# Substitutions in a nanobody against a YceI-like protein

Our target is a lipid/polyisoprenoid-binding YceI-like domain-containing protein from Actinomycetes.

Target sequence: MDATGNTAATTPRLGRYTIDTDKSSISFKSRHLFGLLPVHGTFAIRGGTVEVAEPIFESSVQAEVDAASFRTGHAQRDAAVRSVTFLDTDRHPLITFASDRVDTTTVSGTLTTCGRSRPASLSIVHSEVLADAFTVRATTRVDRTAFGVTAARGMAGRHLDLTLEIRCVRI

Starting nanobody, numbered sequentially rather than by an antibody scheme: QVQLQESGGGLVQAGGSLRLSCAVSGIRVIANDMYWYRQAPGKQRELVAIIRWYGETKYADSAKGRFTISRDNTKNTVYLQMDNLKPEDTAVYYCNAFDDEAQYWGQGTQVTVSS

Here is the predicted structure of the unmutated complex.
Amino acid sequence: MDATGNTAATTPRLGRYTIDTDKSSISFKSRHLFGLLPVHGTFAIRGGTVEVAEPIFESSVQAEVDAASFRTGHAQRDAAVRSVTFLDTDRHPLITFASDRVDTTTVSGTLTTCGRSRPASLSIVHSEVLADAFTVRATTRVDRTAFGVTAARGMAGRHLDLTLEIRCVRI
Amino acid sequence: QVQLQESGGGLVQAGGSLRLSCAVSGIRVIANDMYWYRQAPGKQRELVAIIRWYGETKYADSAKGRFTISRDNTKNTVYLQMDNLKPEDTAVYYCNAFDDEAQYWGQGTQVTVSS
């Protein structure tokens, strides 16, 4: 029996949760390409909600990410990523995810960015349950060319491996 | 298919100037890092200049203050302006790019600096 009184040690309490944006992050690391060091980038989460339900497949996830929040720590590069050559964040300010299917290891749904929607799957690799919160580490691989983002393939490859560190707080 | 083609080499007196061009097809210069290398006889190929896809430029110590890399995104062309040339700048100059699939090289253009 855990300190929360839940009947399963790895299952959060049922109910509605909001994403704690200050304690959550989305990051990627580019592949190690010929002659170049990897590039690390992050996005800021604007907000999101999670419904934890029984059975688990009744659960849902919705999240919004500020596309212009992209950062690698290099101002000129970050500005270029926001431009029409790359993400075009003036025209496409939001990146969104809405779940279709949830189970204990996977959240599948639709990722929308750059005006295009594609299936995406998040693999849950770690979780920790607290009384009125939980944290999840998840990974996903995104083919950025499916969204029309083809620039800078010498800096980052076609496929991006993303790590999500998400803290959710019960409301 | 990606192709890089250099031009503008030739014979020049020491202290003179040349402008090299690299015509690019198959990739956009605005969307890729672009490089100039050179190789003198009996020496290894060495990096001369970089223009990052986001516009930042970097130079080898031997080129700083004398060479300028630039591009024309409309013509999809990269340039190397070489001023105050010295006999030790004599080399074949290569345009280069790469992505996550391959590295691309031009055939090179000869620069010869007479004393």

Every structure and binding outcome here is computed, not measured.

## Step 1: A31G

We begin in the binder's CDR1, where A31 rests against target A151 and forms a backbone hydrogen bond with A152. The A31G variant is predicted to bind far less strongly than the starting design, which remains our incumbent, the best so far. No reliable pose emerges. Losing the methyl group may cost packing and loosen the loop.

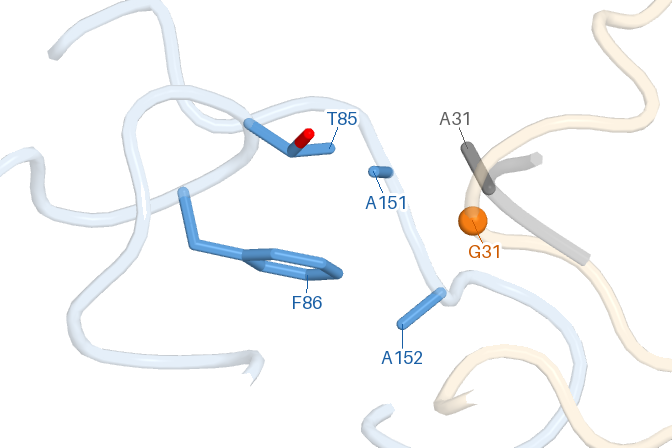
A31G near target A151 and A152, with the old side chain gray, the new one orange and target residues blue. In every panel, a dashed line is a polar contact in that particular model; the text goes by what most predictions agree on, which may be fewer bonds.

## Step 2: A31G+F98W+D100Y+E101D

Now A31G joins three CDR3 substitutions. Binder F98 touches target F34, L36 and G154, while D100 and E101 form salt bridges with target R153. Predicted affinity increases, and all four carry forward.

The pose shifts. W98 meets target R31 and G154, and D101 pairs with that arginine. Y100 lies against target R144, T145, R153, G157 and R158, hydrogen-bonding to R31, T150 and R153. Aromatic rings plausibly suit these flat arginine groups, perhaps offsetting the glycine, but we cannot credit any single substitution.

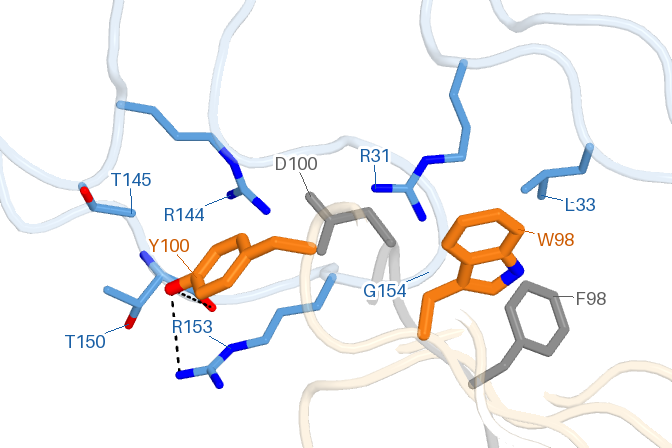
D100Y and F98W among target R31, R144, R153 and G154.

## Step 3: R52W

In CDR2, binder R52 only grazes target L36. With R52W, modeled binding is tighter, and we have a new incumbent. W52 packs against target L36 and M155, and binder D33 gains a hydrogen bond to the backbone of target G154. This greasy patch probably prefers a ring to a charge.

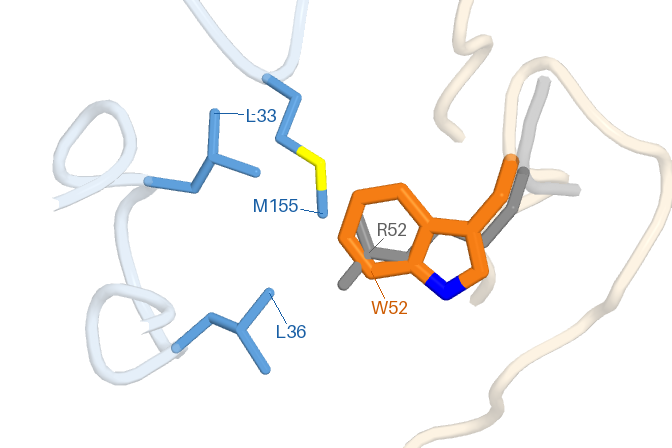
R52W beside target L33, L36 and M155.

## Step 4: N32D+Y54I

Binder N32 hydrogen-bonds to the backbone of target R153, and Y54 lies along target Q76, R77 and A80. We get far weaker predicted binding than the incumbent's, with no dependable pose. Aspartate lacks asparagine's hydrogen-bond donor and isoleucine lacks tyrosine's broad face; either loss could matter.

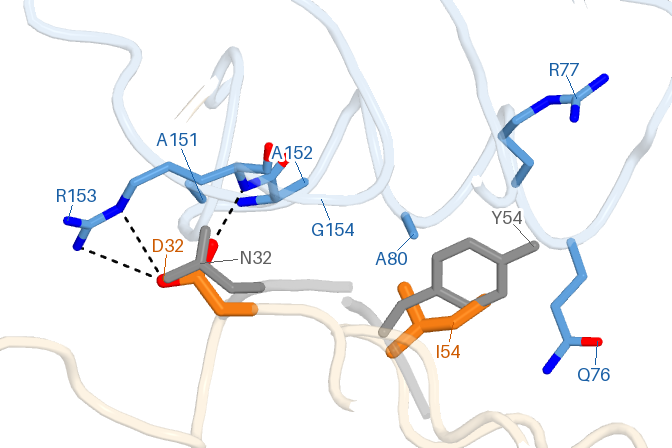
N32D and Y54I with target Q76, R77, A80 and R153.

## Step 5: G31A+M34I+W53F+W98E

Binder G31 bonds to the backbone of target A152, while M34 has no steady contact. W53 sits against target A80, V81, F86 and A152, and W98 against R31, L33 and G154. Computed affinity drops sharply.

A31 regains target A151 and F53 keeps its neighbors, but E98 loses target R31 and L33, and binder D33 loses its hydrogen bonds to the target backbone. Those losses may outweigh the added packing.

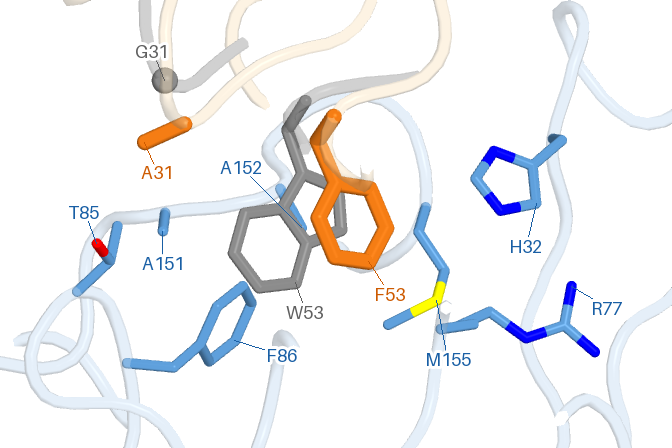
W53F and G31A near target F86, A151 and A152.

## Step 6: Y35A+K58Y+D99K+Y100W

Binder Y35 touches target L33 and G154, K58 touches target L36, D99 pairs with target R153, and Y100 occupies the arginine-rich patch. This combination is expected to hold the target much more loosely.

W100 keeps the packing but loses the hydrogen bond to R153, and the salt bridge at 99 disappears. Placing lysine beside that arginine is one plausible cost.

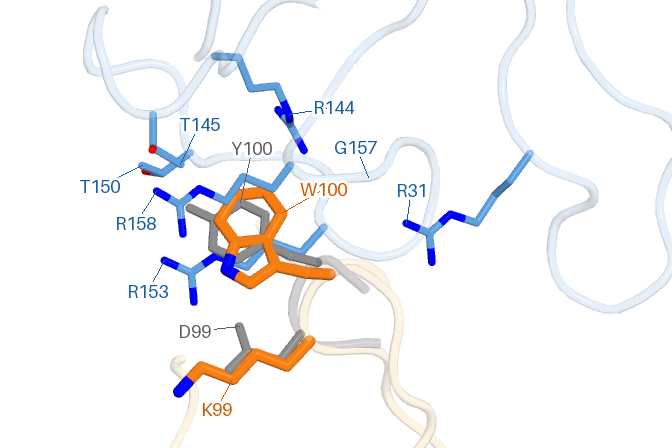
Y100W and D99K among target R31, R144, R153 and R158.

## Step 7: N32Y+W98M

Binder N32 holds the backbone of target R153, and W98 covers target R31, L33 and G154. In the prediction, this variant binds far less strongly than the incumbent.

Y32 still hydrogen-bonds to R153, though no longer to its backbone. M98 loses target L33, and binder G31 loses its bond to target A152. A disturbed CDR1 fit may contribute.

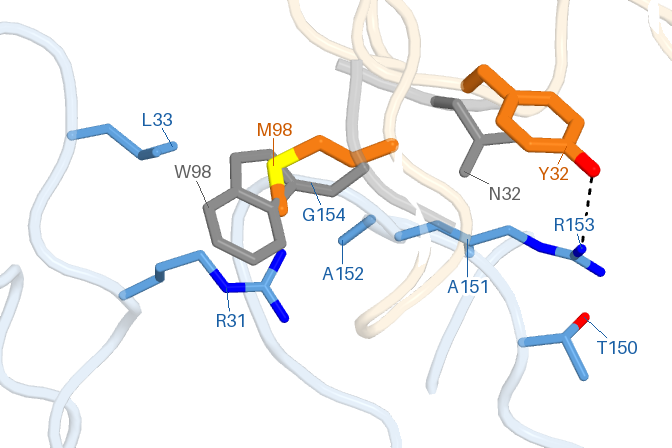
W98M and N32Y with target R31, L33, A152 and R153.

## Step 8: N32W+Y100R

Binder N32 and Y100 both pack against and hydrogen-bond to target R153. Predicted affinity falls steeply, and the variant has no trustworthy placement. Tryptophan may crowd CDR1, and arginine may be repelled by the target's own arginines.

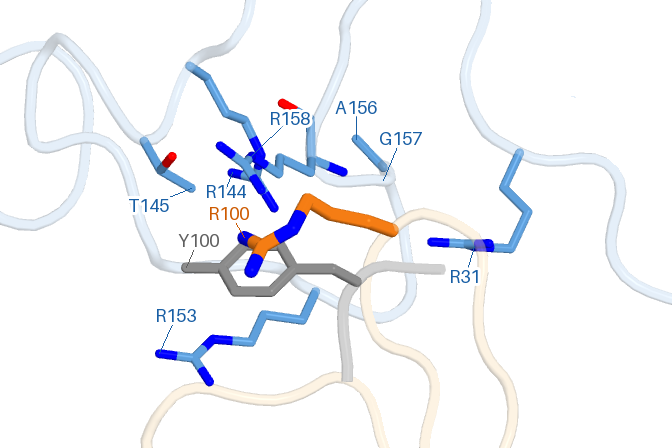
Y100R, laid onto the earlier design's pose, near target R31, R144, R153 and R158.

## Step 9: D33E+D101R

Binder D33 hydrogen-bonds to the backbone of target G154 and M155; D101 now only brushes target R31, G157 and R158. For this pair, modeled binding is much looser.

E33 keeps the G154 bond but loses the one to M155, and R101 finds no steady partner. Extra length at 33 or reversed charge at 101 could be responsible.

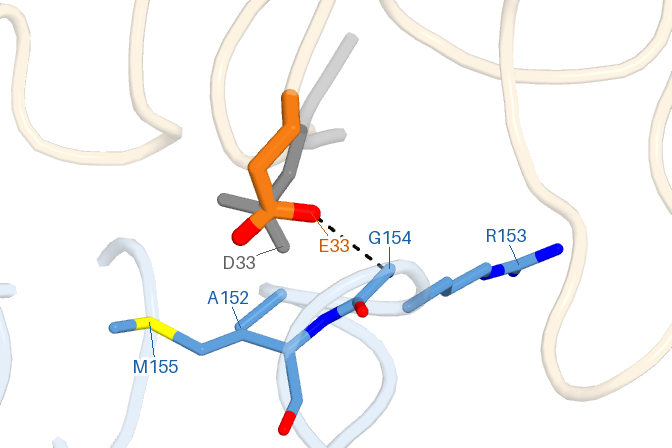
D33E beside target A152, R153, G154 and M155.

## Step 10: W53Y+Y54F+E56Q+D101Q

Binder W53 and Y54 cover the target helix around A80, E56 hydrogen-bonds to target H74, and D101 sits at the interface's edge. The variant is predicted to bind far less strongly, with no convincing pose. These substitutions look conservative, and we have no contacts to tell us which one hurts.

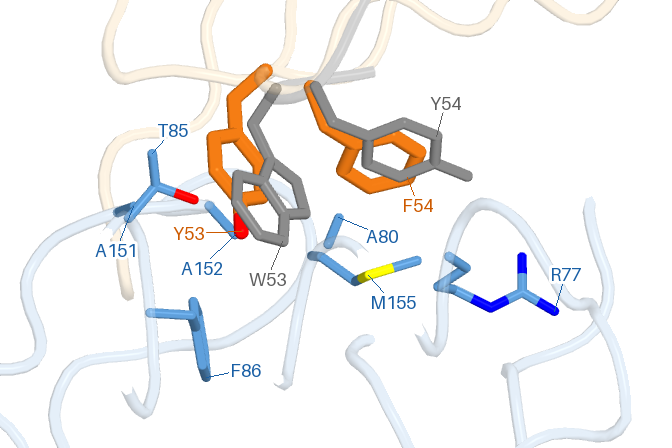
W53Y and Y54F, laid onto the earlier design's pose, near target R77, A80 and F86.

## Step 11: Y100Q

Here we change only binder Y100, which spans the target patch around R144, R153 and R158. Computed affinity decreases greatly, and the complex is too uncertain to read. Glutamine can still hydrogen-bond, so polarity alone seems a poor replacement for the ring.

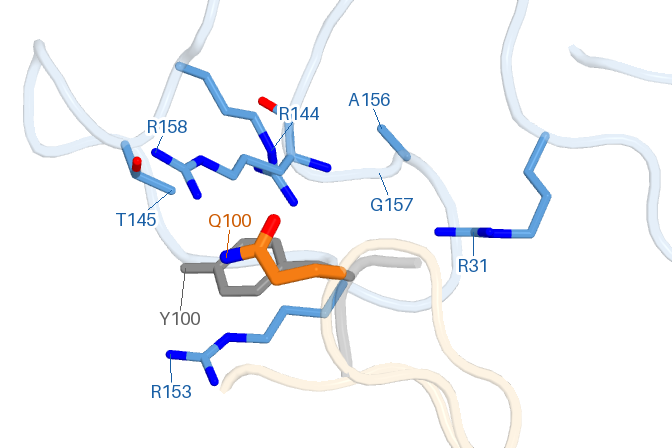
Y100Q, laid onto the earlier design's pose, among target R144, R153 and R158.

## Step 12: G31I+Y35M

Binder G31 offers only its backbone bond to target A152, and Y35 touches target L33 and G154. With these two, predicted binding is tighter, and both enter the incumbent.

I31 keeps the bond and adds packing against target A151. M35 retains L33, and binder N32 gains a hydrogen bond to the backbone of target G154. Isoleucine may steady the loop, although we cannot separate its effect from methionine's.

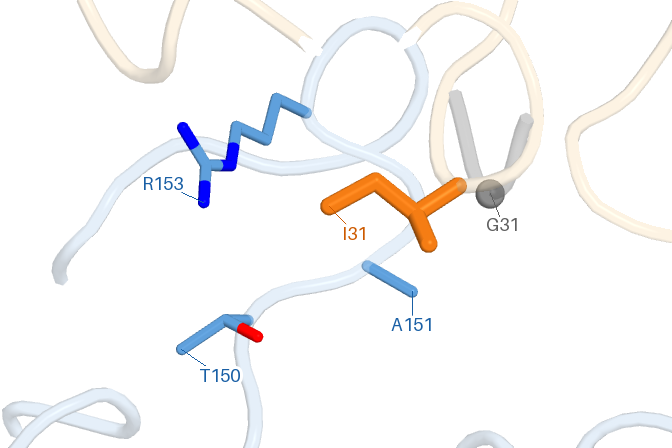
G31I beside target T150, A151 and R153.

## Step 13: I31L+E56T+K58R+W98V

Binder I31, E56 and K58 contact target A151, H74 and L36 respectively, while W98 covers target R31, L33 and G154. We find far weaker modeled binding than the incumbent's, and no credible pose. The shorter side chains at 56 and 98 may fail to reach their partners.

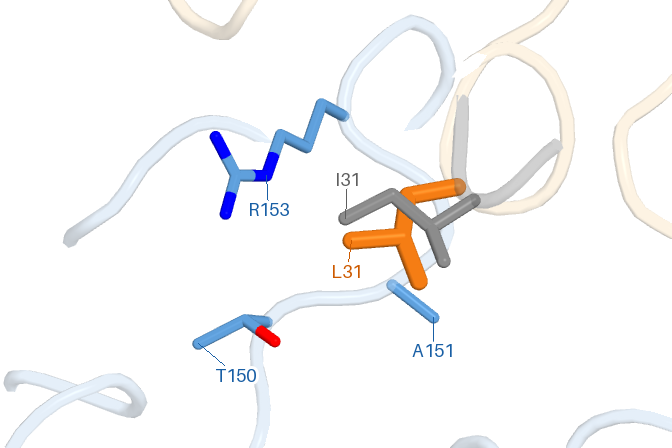
I31L beside target T150, A151 and R153.

## Step 14: I31T+D33K+D99L+Y100R

Binder I31 and D33 grip the target loop from A151 to M155, while D99 and Y100 engage its R153. Expected affinity plunges, and no clear arrangement emerges. Removing two acids and adding two bases probably suits this arginine-rich surface badly.

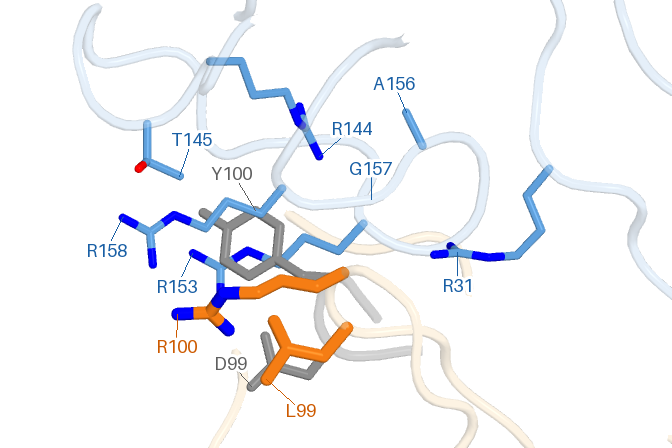
Y100R and D99L, laid onto the earlier design's pose, near target R31, R153 and R158.

## Step 15: N32A+Y54D

Binder N32 now bonds to the backbone of both target R153 and G154, and Y54 rests on target Q76, R77 and A80. This pair is predicted to bind much more loosely, leaving the pose unresolved. Lost hydrogen bonds and lost aromatic packing are both plausible causes.

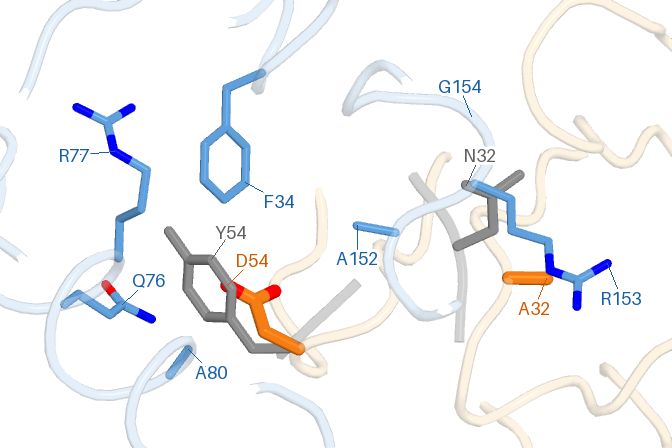
Y54D and N32A with target Q76, R77, R153 and G154.

## Step 16: Y100D

We return binder Y100, with its broad contacts across the target's arginine patch, to the original aspartate. The variant binds less strongly in the prediction, so tyrosine stays.

D100 keeps only the backbone hydrogen bond to target R31 and packing against R158, suggesting that coverage matters more than charge here. Still, its negative charge may explain why the setback is milder than glutamine's was in the earlier design.

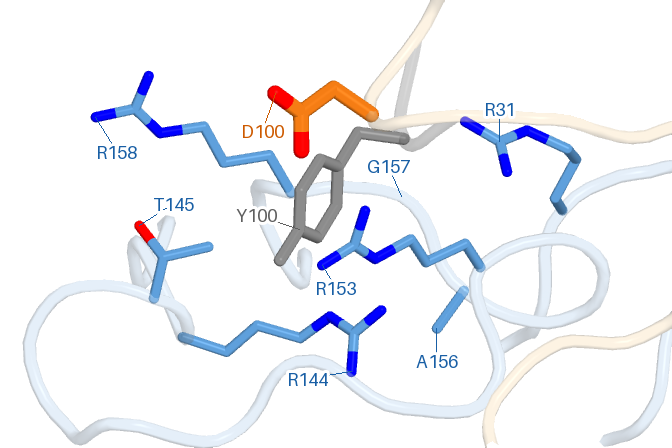
Y100D among target R31, R144, R153 and R158.

## Step 17: W52Y+W53F+W98E+Y100D

Binder W52 covers target L33, L36 and M155, and W53 sits by target V81 and F86. W98 and Y100 both meet target R31. Predicted affinity decreases greatly, with no reliable pose. Shrinking or removing four aromatic side chains probably sacrifices too much packing.

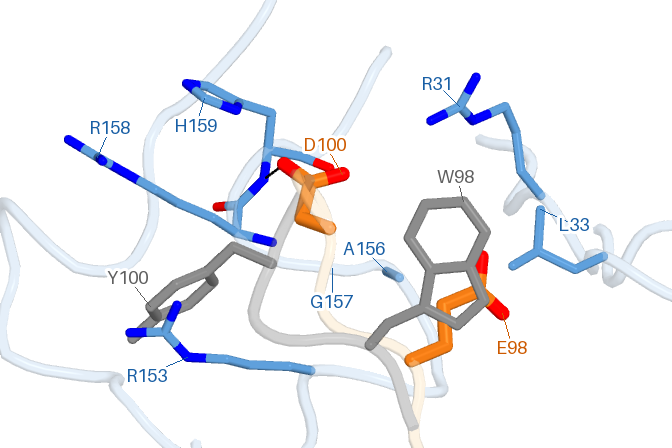
Y100D and W98E near target R31, L33, R153 and R158.

## The resulting design

Our best design is the incumbent from step 12, A31I+Y35M+R52W+F98W+D100Y+E101D relative to the start. It is predicted to bind far more strongly than the starting nanobody, through a confidently modeled interface.

Final sequence: QVQLQESGGGLVQAGGSLRLSCAVSGIRVIINDMMWYRQAPGKQRELVAIIWWYGETKYADSAKGRFTISRDNTKNTVYLQMDNLKPEDTAVYYCNAWDYDAQYWGQGTQVTVSS

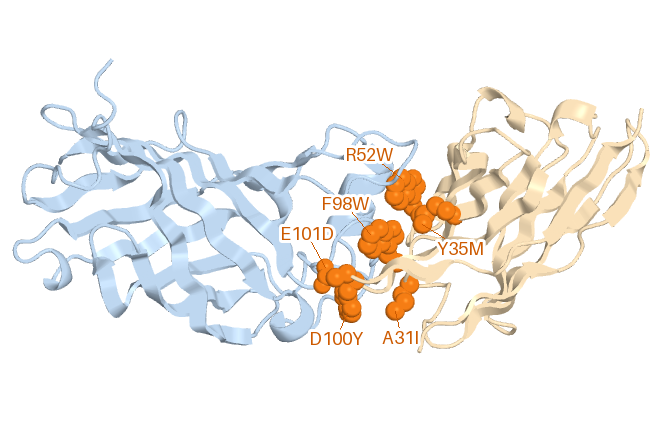
The whole final complex, with the target pale blue, the binder pale orange and side chains that differ from the start as orange spheres.

## What this target wants

So what do the predictions favor? In the binder's CDR1, they favor hydrophobic I31 and M35 flanking short, polar N32 and D33, which hydrogen-bond to the target backbone from R153 to M155. In CDR2, they favor aromatics: W52 on the target's leucine and methionine patch, and W53 and Y54 along its helix, with E56 reaching target H74. In CDR3, they favor W98 and Y100 against the target's arginines, with acidic D99 and D101 supplying salt bridges.

Single substitutions support W52 and Y100 most directly; the rest depends largely on combinations and contacts. The predictions argue against adding positive charge near those arginines, enlarging binder positions 32 and 33, or trading broad aromatic contacts for smaller side chains.